# Antibody substitutions at a methionine-bearing loop of PTS sugar transporter subunit IIA

A loop methionine, flanked by a threonine and a histidine, lay at the centre of the site examined on PTS sugar transporter subunit IIA from Vibrionaceae. The binder was an antibody Fv that met this loop mainly through CDR-L1, CDR-L3 and CDR-H3. All structures and outcomes described here were computed, and none was measured experimentally.

Target sequence: MVIQISGGRVIATMHEVMVKLQENRATLQAQVDDISILAAAKMLVVSGGSINWSISLETDENVQALSDATGIAAKE

Starting design: VH: EVQLVQSGAEVKKPGESLKISCKGSGYTFTAYKMAWVRQMPGKGLEWMGMINAKELDSRYSPSFQGQVTISADKSITTAYLQWSSLKASDTAMYYCARLSSSLGKAMDYWGQGTLVTVSS VL: DIVMTQTPLSSPVTLGQPASISCRSSQSLQFKGPTIYLSWLQQRPGQPPRLLIYKLSNRASGVPDRFSGSGAGTDFTLKISRVEAEDVGVYYCMQNDRYPVTFGGGTKVEIK

Modelled complex:
Amino acid sequence: MVIQISGGRVIATMHEVMVKLQENRATLQAQVDDISILAAAKMLVVSGGSINWSISLETDENVQALSDATGIAAKE
Amino acid sequence: EVQLVQSGAEVKKPGESLKISCKGSGYTFTAYKMAWVRQMPGKGLEWMGMINAKELDSRYSPSFQGQVTISADKSITTAYLQWSSLKASDTAMYYCARLSSSLGKAMDYWGQGTLVTVSS
Amino acid sequence: DIVMTQTPLSSPVTLGQPASISCRSSQSLQFKGPTIYLSWLQQRPGQPPRLLIYKLSNRASGVPDRFSGSGAGTDFTLKISRVEAEDVGVYYCMQNDRYPVTFGGGTKVEIK
Repeated sequence: MVIQISGGRVIATMHEVMVKLQENRATLQAQVDDISILAAAKMLVVSGGSINWSISLETDENVQALSDATGIAAKE
Repeated sequence: EVQLVQSGAEVKKPGESLKISCKGSGYTFTAYKMAWVRQMPGKGLEWMGMINAKELDSRYSPSFQGQVTISADKSITTAYLQWSSLKASDTAMYYCARLSSSLGKAMDYWGQGTLVTVSS
Repeated sequence: DIVMTQTPLSSPVTLGQPASISCRSSQSLQFKGPTIYLSWLQQRPGQPPRLLIYKLSNRASGVPDRFSGSGAGTDFTLKISRVEAEDVGVYYCMQNDRYPVTFGGGTKVEIK
């Protein structure tokens, strides 16, 4: 699954999520077991790894797409 | 020894409801996801969906979304597959299988199967 | 959905001879990272499926070393180096890289 966001894209499988930020040529990666998806805030949140990070998913459609691709239920 | 023990065979008529079970033992039930797999007579395997036994959220294959309900009761380490209204085309063998994250979410243990027969 | 296509549908083999089963995915299973999430299952007559191979080439616990998996991209192979009577059954490839999980159509291995 490839999900478009402002300034980049989110790439997701059953096992991992990758965010590629075009401006900075930056790549953020996480294992699916370390992510949370916040429905109301429309956020991808990563904790439990070496680095904690978060990024806006912007829309409810993107929240649903990421949830479907990763199998991680969105939380309020 | 990990075991998945399923409920017994069912003979039903179209329109009836049904809930079949898969009891896990020999492991920490909430540490693994559980999948349900259909095998129609003489046919291959079809992934129906899964449940996260810890969070109790379910996911479905698009082909089965809205057709069945997958649930679990962690106090008795049991997963369920449920139909509100059976069809003759639901006649099949149904397997539960445990997903192992250390094996890349491969289905490392399987139940013995539950034969569901739906006929008028 | 990723379609998994197995060949042959049936593989009659002489006892003690090798067997080779092919599985092809409609999309590459090398999507991100080096790990290929492809599994092989064995279903003996009248039995539930059993995990043989996970992550392309790793044998599950209790699986004899005559079973091996290999492949890359969209093309995958299960090999049985010397078929034994207990190896009769249907073999399925399975991709668990992206939801929904999908299976190949199965290959029946039988002794001729």

Numbering is sequential along each chain and follows no antibody scheme. Binder residues are marked heavy-chain or light-chain, and unmarked residues belong to the target. Each step was made on the running best, initially the starting design.

1. Heavy-chain p.Arg59Val (CDR-H2) was paired with heavy-chain p.Lys105Phe (CDR-H3). The arginine had hydrogen-bonded to Ser67, formed a salt bridge with Asp68 and touched Gly71; the lysine had lain against Met14 and His15, hydrogen-bonding to the Met14 backbone. With both included, the binder was predicted to track the running best closely, and neither was kept. Valine still touched Gly71, and phenylalanine Met14 and His15. A new hydrogen bond from heavy-chain Asp57 to the Ala73 backbone may have helped offset the lost polar contacts.

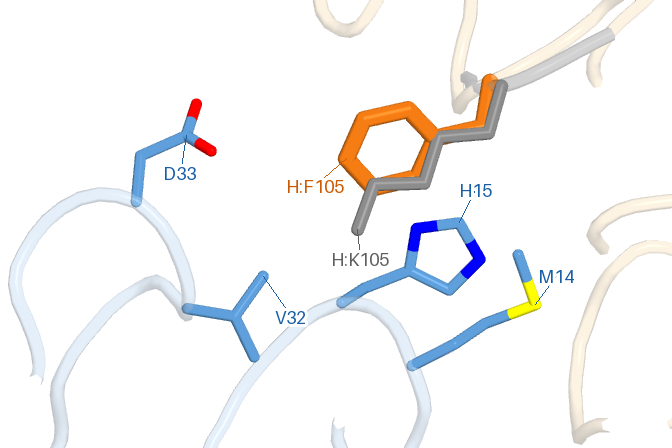
Heavy-chain p.Lys105Phe near Met14 and His15, with the old side chain gray, the new one orange and target residues blue. Here and below, any dashes link polar atoms that lie close in one sampled model; the text follows the consensus of the predictions, so the two can differ.

2. Light-chain p.Asn96Phe replaced a CDR-L3 residue that rested on Met14 and made a backbone hydrogen bond to His15. With this substitution, the modelled binder held the target less firmly. No reliable pose emerged, but the ring may have been too bulky so near the target loop.

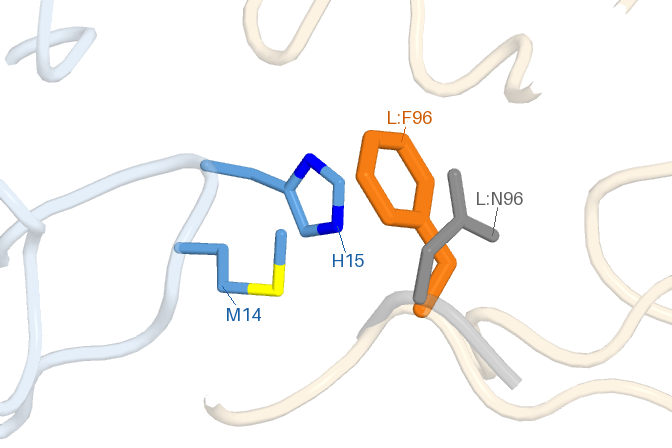
Light-chain p.Asn96Phe beside target Met14 and His15.

3. Light-chain p.Asn96Arg changed the same asparagine, beside Met14 and His15. In this variant, the predicted bond with the target was far weaker than in the running best. Its contacts were uncertain, though a long, charged side chain would plausibly be costly to bury against methionine.

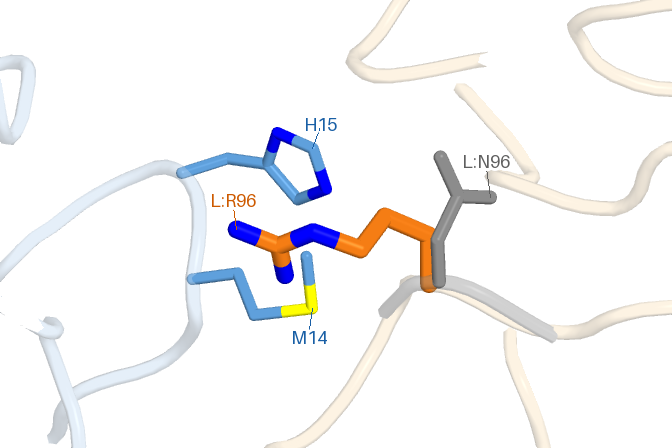
Light-chain p.Asn96Arg laid onto the earlier pose, with target Met14 and His15.

4. Light-chain p.Tyr37Trp and p.Asn96Pro altered the CDR-L1 tyrosine lying against His15 and the asparagine on Met14. Computed binding strength seemed far lower than for the running best. The complex could not be placed reliably. The larger ring, proline's constraint on the backbone, or both could have been responsible.

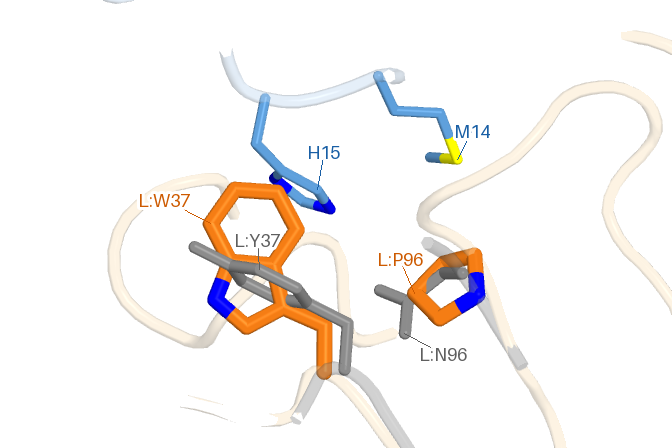
Light-chain p.Asn96Pro and p.Tyr37Trp laid onto the earlier pose, with target Met14 and His15.

5. Heavy-chain p.Arg59Lys accompanied light-chain p.Lys32Arg. The arginine had engaged Ser67, Asp68 and Gly71, while the CDR-L1 lysine had touched Ile11 and Met18 near the like charge of Lys20. Predicted binding improved, and the pair entered the running best. The new lysine hydrogen-bonded to the Asp68 backbone, and the new arginine lay against Glu16 and Met18. Relief of repulsion from Lys20 may have helped, although neither substitution was tested alone.

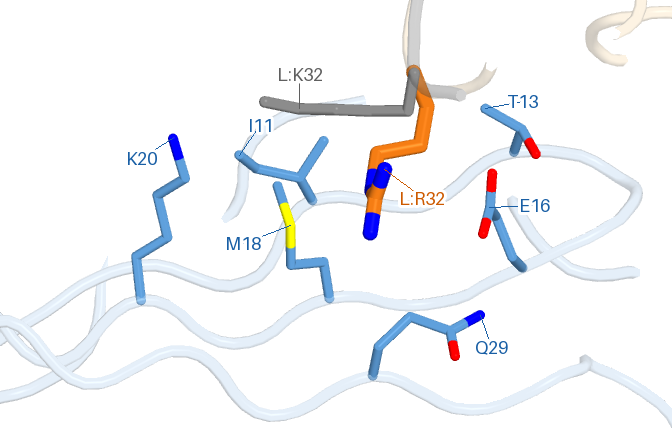
Light-chain p.Lys32Arg among target Ile11, Glu16, Met18 and Lys20.

6. Light-chain p.Tyr37Phe and p.Arg98Gly changed residues that touched His15 and Thr13, respectively. Expected affinity afterwards stood far below that of the running best. No dependable structure resulted, so the cost could have come from the missing hydroxyl, the lost arginine contact or a more flexible CDR-L3.

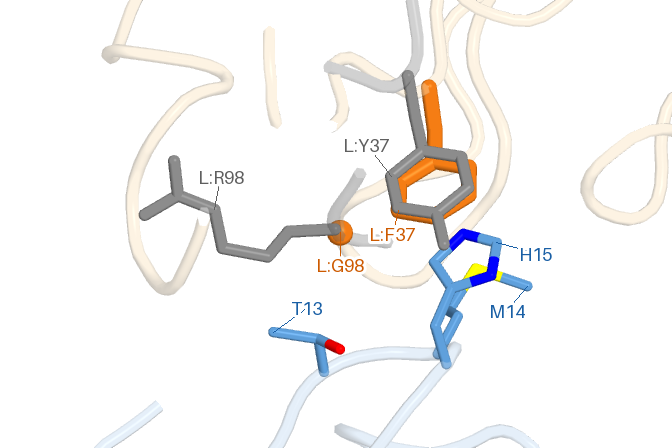
Light-chain p.Tyr37Phe and p.Arg98Gly with target Thr13, Met14 and His15.

7. Heavy-chain p.Gly104Asn replaced a CDR-H3 glycine that grazed His15, and light-chain p.Tyr99Asp a CDR-L3 tyrosine spanning Met14, Thr70 and Gly71. As long as both were included, the binder was expected to underperform the running best by a wide margin. The pose was unresolved, but trading an aromatic ring for a short carboxylate probably suited this uncharged patch poorly.

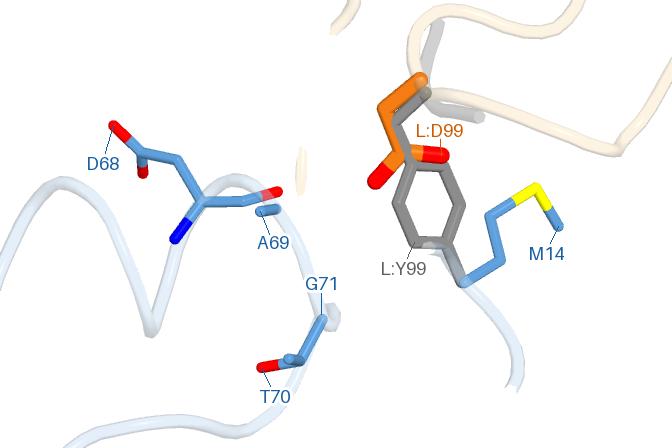
Light-chain p.Tyr99Asp laid onto the earlier pose, with target Met14, Asp68, Thr70 and Gly71.

8. Light-chain p.Phe31Trp and p.Val101Asp changed a CDR-L1 ring on Ile11 and Thr13 and a CDR-L3 valine on Met14. With these, the modelled binder held the target less firmly. Tryptophan kept the ring's contacts, but aspartate scarcely reached Met14, which also lost its packing with heavy-chain Lys105 and its backbone hydrogen bond with light-chain Asp97. Light-chain Arg32 shifted from Glu16 towards Ile11 and Lys20. A charge beside the methionine may have unsettled the interface, though the larger ring could also have contributed.

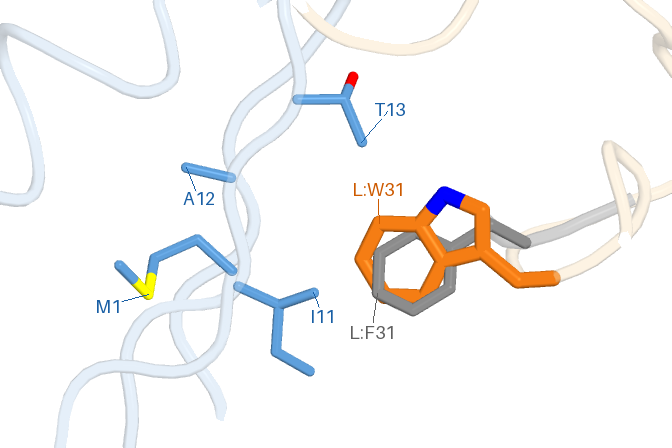
Light-chain p.Phe31Trp with target Met1, Ile11, Ala12 and Thr13.

9. Light-chain p.Asp97Glu lengthened a CDR-L3 residue whose backbone hydrogen-bonded to that of Met14. In this variant, the predicted bond with the target was about as strong as in the running best, which stayed unchanged. Glutamate preserved the hydrogen bond and also touched Thr13, suggesting that the main chain mattered more here than side-chain length.

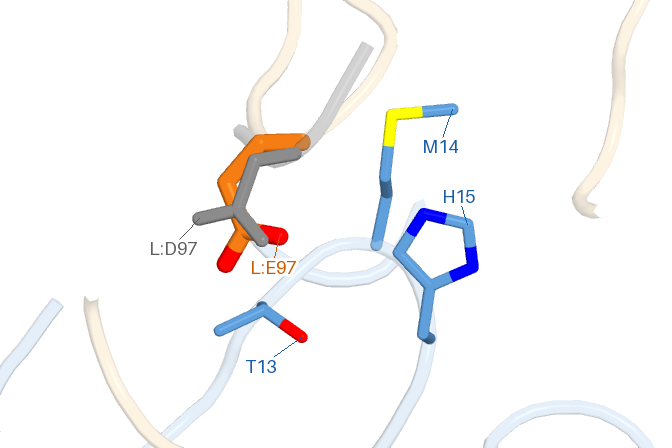
Light-chain p.Asp97Glu beside target Thr13, Met14 and His15.

10. Heavy-chain p.Ser100Asn changed a CDR-H3 serine without persistent target contact, and light-chain p.Arg32Gly removed the side chain on Glu16 and Met18. Computed binding strength seemed higher than for the running best, and both were carried forward. The asparagine found no stable partner, and the glycine only brushed Thr13, Glu16 and Met18. However, light-chain Gly33 gained a backbone hydrogen bond to Glu16 and light-chain Phe31 reached Met1 and Val2, while heavy-chain Asp57 left Ala73 and light-chain Tyr99 left Gly71. CDR-L1 may have settled more favorably, but neither substitution could be credited alone.

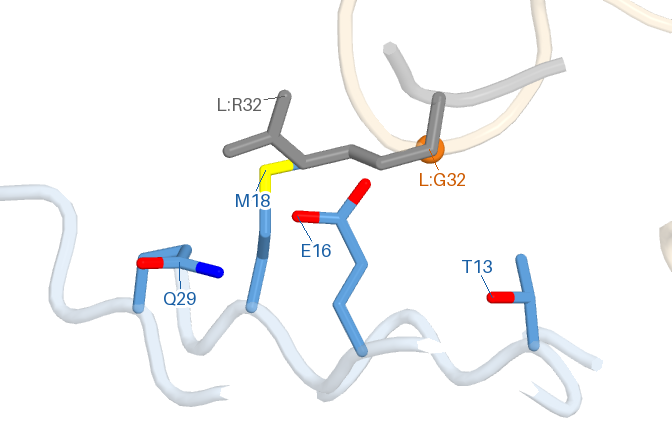
Light-chain p.Arg32Gly with target Thr13, Glu16 and Met18.

11. Light-chain p.Asp97Val and p.Tyr99Lys replaced the backbone partner of Met14 and the ring covering Met14 and Thr70. Predicted affinity then stood far below that of the running best. Valine kept the backbone bond and touched Thr13. The new lysine hydrogen-bonded to the Asp68 backbone, while heavy-chain Lys59 switched to Ser67. Met14 gained heavy-chain Met50 as a neighbour but lost packing from the tyrosine and heavy-chain Lys105, a plausible source of the decline.

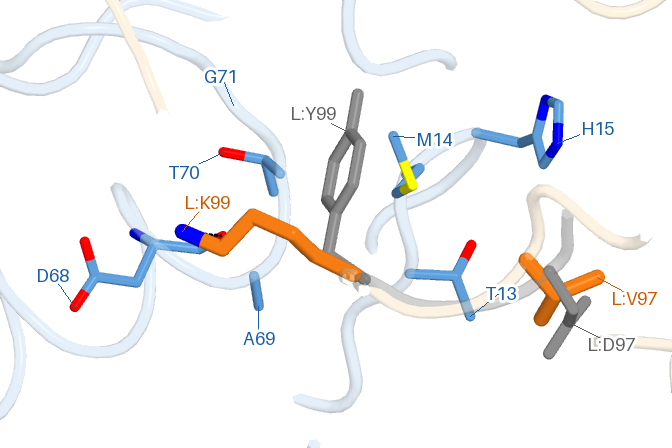
Light-chain p.Tyr99Lys and p.Asp97Val with target Thr13, Met14, Asp68 and Thr70.

12. Light-chain p.Phe31Ala and p.Gly33Arg altered the ring touching Met1, Val2, Ile11 and Thr13 and the glycine bonded to Glu16. Modelled binding deteriorated relative to the running best. Arginine formed a salt bridge with Glu16, but alanine made no lasting contact, and light-chain Arg98 and Val101 parted from Thr13 and Met14, respectively. The new ion pair apparently could not make up for the lost packing.

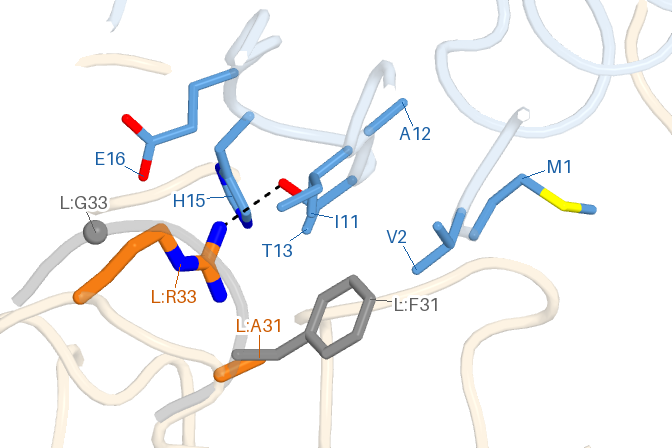
Light-chain p.Phe31Ala and p.Gly33Arg with target Met1, Val2, Ile11, Thr13 and Glu16.

13. Light-chain p.Gly32Leu added a side chain where glycine had only skimmed Thr13, Glu16 and Met18. With it included, the binder was predicted to outbind the running best, which it replaced. Leucine nestled against Ile11, Ala12, Thr13, Glu16 and Met18. Filling this partly hydrophobic patch without bringing a charge near Lys20 probably outweighed the loss of the hydrogen bond between light-chain Gly33 and Glu16.

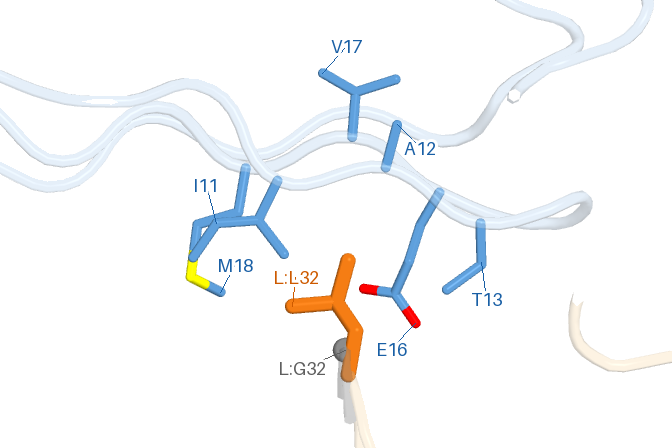
Light-chain p.Gly32Leu among target Ile11, Ala12, Thr13, Glu16 and Met18.

14. Light-chain p.Phe31Tyr and p.Tyr37Leu changed the ring now resting on Ile11 and Thr13 and the ring against His15. With this pair, the modelled binder held the target far less firmly. No trustworthy arrangement was obtained. An added hydroxyl near nonpolar residues and the loss of tyrosine beside His15 were both possible causes.

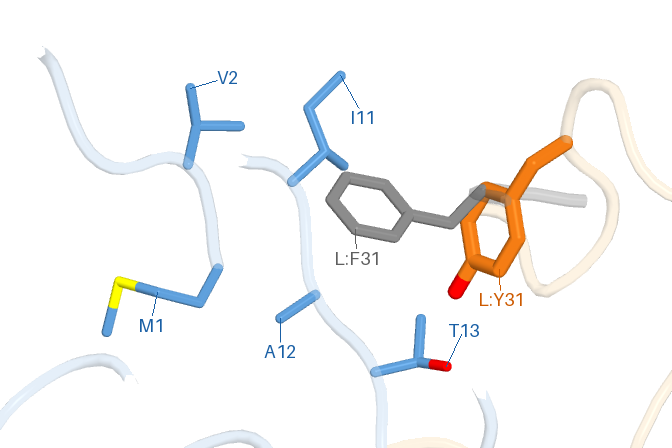
Light-chain p.Phe31Tyr laid onto the earlier pose, with target Met1, Val2, Ile11 and Thr13.

15. Light-chain p.Phe31Trp, this time alone, enlarged the ring on Ile11 and Thr13. In this variant, the computed bond with the target was weaker than in the running best. Tryptophan retained those neighbours and added Met1 and Val2, so the contacts did not explain the result.

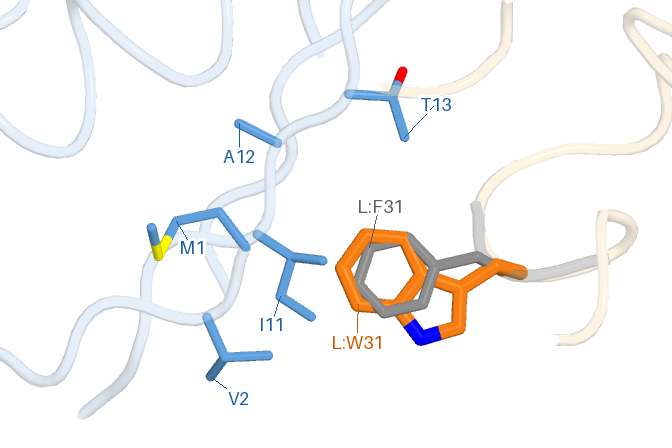
Light-chain p.Phe31Trp with target Met1, Val2, Ile11 and Thr13.

16. Light-chain p.Tyr37Glu and p.Asn96Met replaced the tyrosine on His15 and the asparagine engaging Met14 and His15. Predicted binding strength seemed far lower than for the running best. Both new residues kept the old contacts, light-chain Gly33 regained its bond to Glu16, and light-chain Leu32 lost Ala12. These modest shifts left so large a decline unexplained.

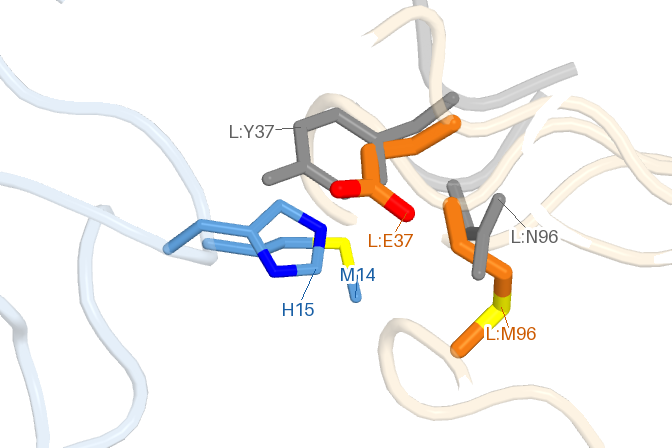
Light-chain p.Asn96Met and p.Tyr37Glu beside target Met14 and His15.

17. Light-chain p.Gly33Asp and p.Tyr99Gly altered a glycine in marginal contact with Glu16 and the tyrosine on Met14 and Thr70. Computed binding deteriorated sharply relative to the running best. Aspartate sat near the like charge of Glu16, and the new glycine made a main-chain hydrogen bond with Ala69. Among other shifts, heavy-chain Lys105 no longer packed against Met14. Charge repulsion and a less enclosed methionine may both have contributed.

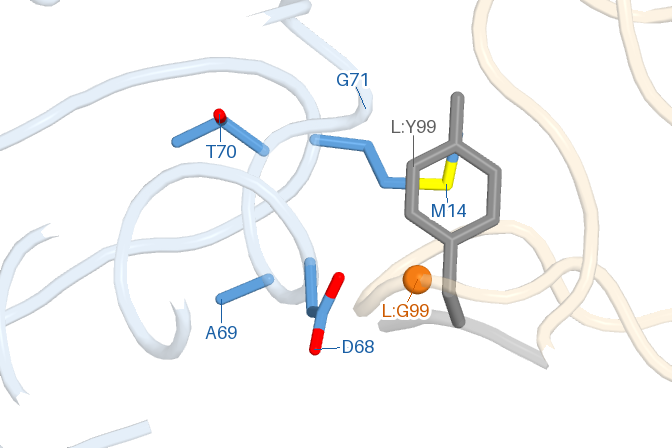
Light-chain p.Tyr99Gly with target Met14, Ala69 and Thr70.

18. Light-chain p.Tyr37Asp and p.Asn96Arg introduced charges where neutral residues had met His15 and Met14. Expected affinity afterwards stood far below that of the running best. The binding geometry remained uncertain. The arginine alone had been very costly in step 3, so the aspartate's share could not be judged.

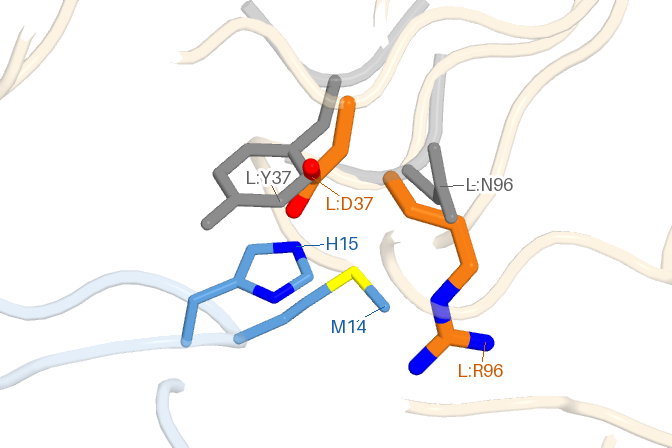
Light-chain p.Asn96Arg and p.Tyr37Asp laid onto the earlier pose, with target Met14 and His15.

The best design overall was that of step 13, which differed from the start by heavy-chain p.Arg59Lys, heavy-chain p.Ser100Asn and light-chain p.Lys32Leu. It was predicted to bind far better than the starting design, and its interface was modelled with confidence.

Final design: VH: EVQLVQSGAEVKKPGESLKISCKGSGYTFTAYKMAWVRQMPGKGLEWMGMINAKELDSKYSPSFQGQVTISADKSITTAYLQWSSLKASDTAMYYCARLNSSLGKAMDYWGQGTLVTVSS VL: DIVMTQTPLSSPVTLGQPASISCRSSQSLQFLGPTIYLSWLQQRPGQPPRLLIYKLSNRASGVPDRFSGSGAGTDFTLKISRVEAEDVGVYYCMQNDRYPVTFGGGTKVEIK

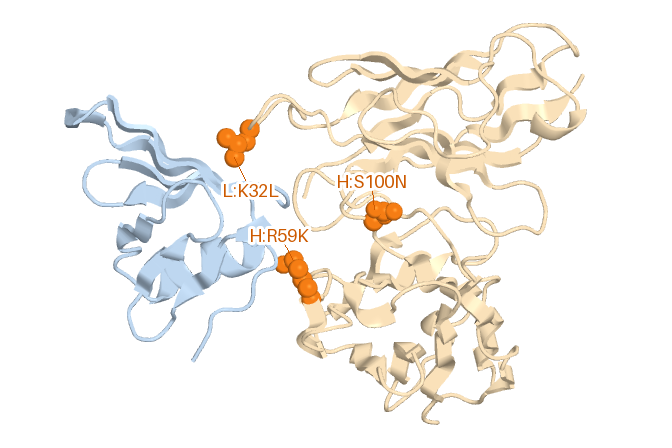
The final complex, with the target pale blue, the binder pale orange and the side chains that differ from the start as orange spheres.

Taken together, the predictions favored a binder that enclosed Met14 and His15. Light-chain Tyr99 and Val101 supplied aromatic and aliphatic surfaces for the methionine, light-chain Tyr37 lay against the histidine, and light-chain Asn96 and Asp97 made backbone hydrogen bonds to the loop, with light-chain Arg98 on Thr13. At light-chain position 96, compact asparagine was preferred to phenylalanine or arginine. Every variant lacking either tyrosine fared far worse, although each also carried a second substitution.

Beside the loop, the predictions favored phenylalanine at light-chain position 31, against Ile11 and Thr13, and an uncharged, aliphatic leucine at light-chain position 32, between Ile11 and Met18. Other positions appeared more tolerant: light-chain position 97 accepted glutamate, and heavy-chain positions 59 and 105 accepted a pair of hydrophobic residues, although the best design had lysines there hydrogen-bonding to the target backbone. The changes to avoid were bulk at light-chain position 96, a larger ring at light-chain position 31 and, on the evidence of paired substitutions, loss of the aromatic contacts, new charges against Met14 and like charges near Glu16 or Lys20.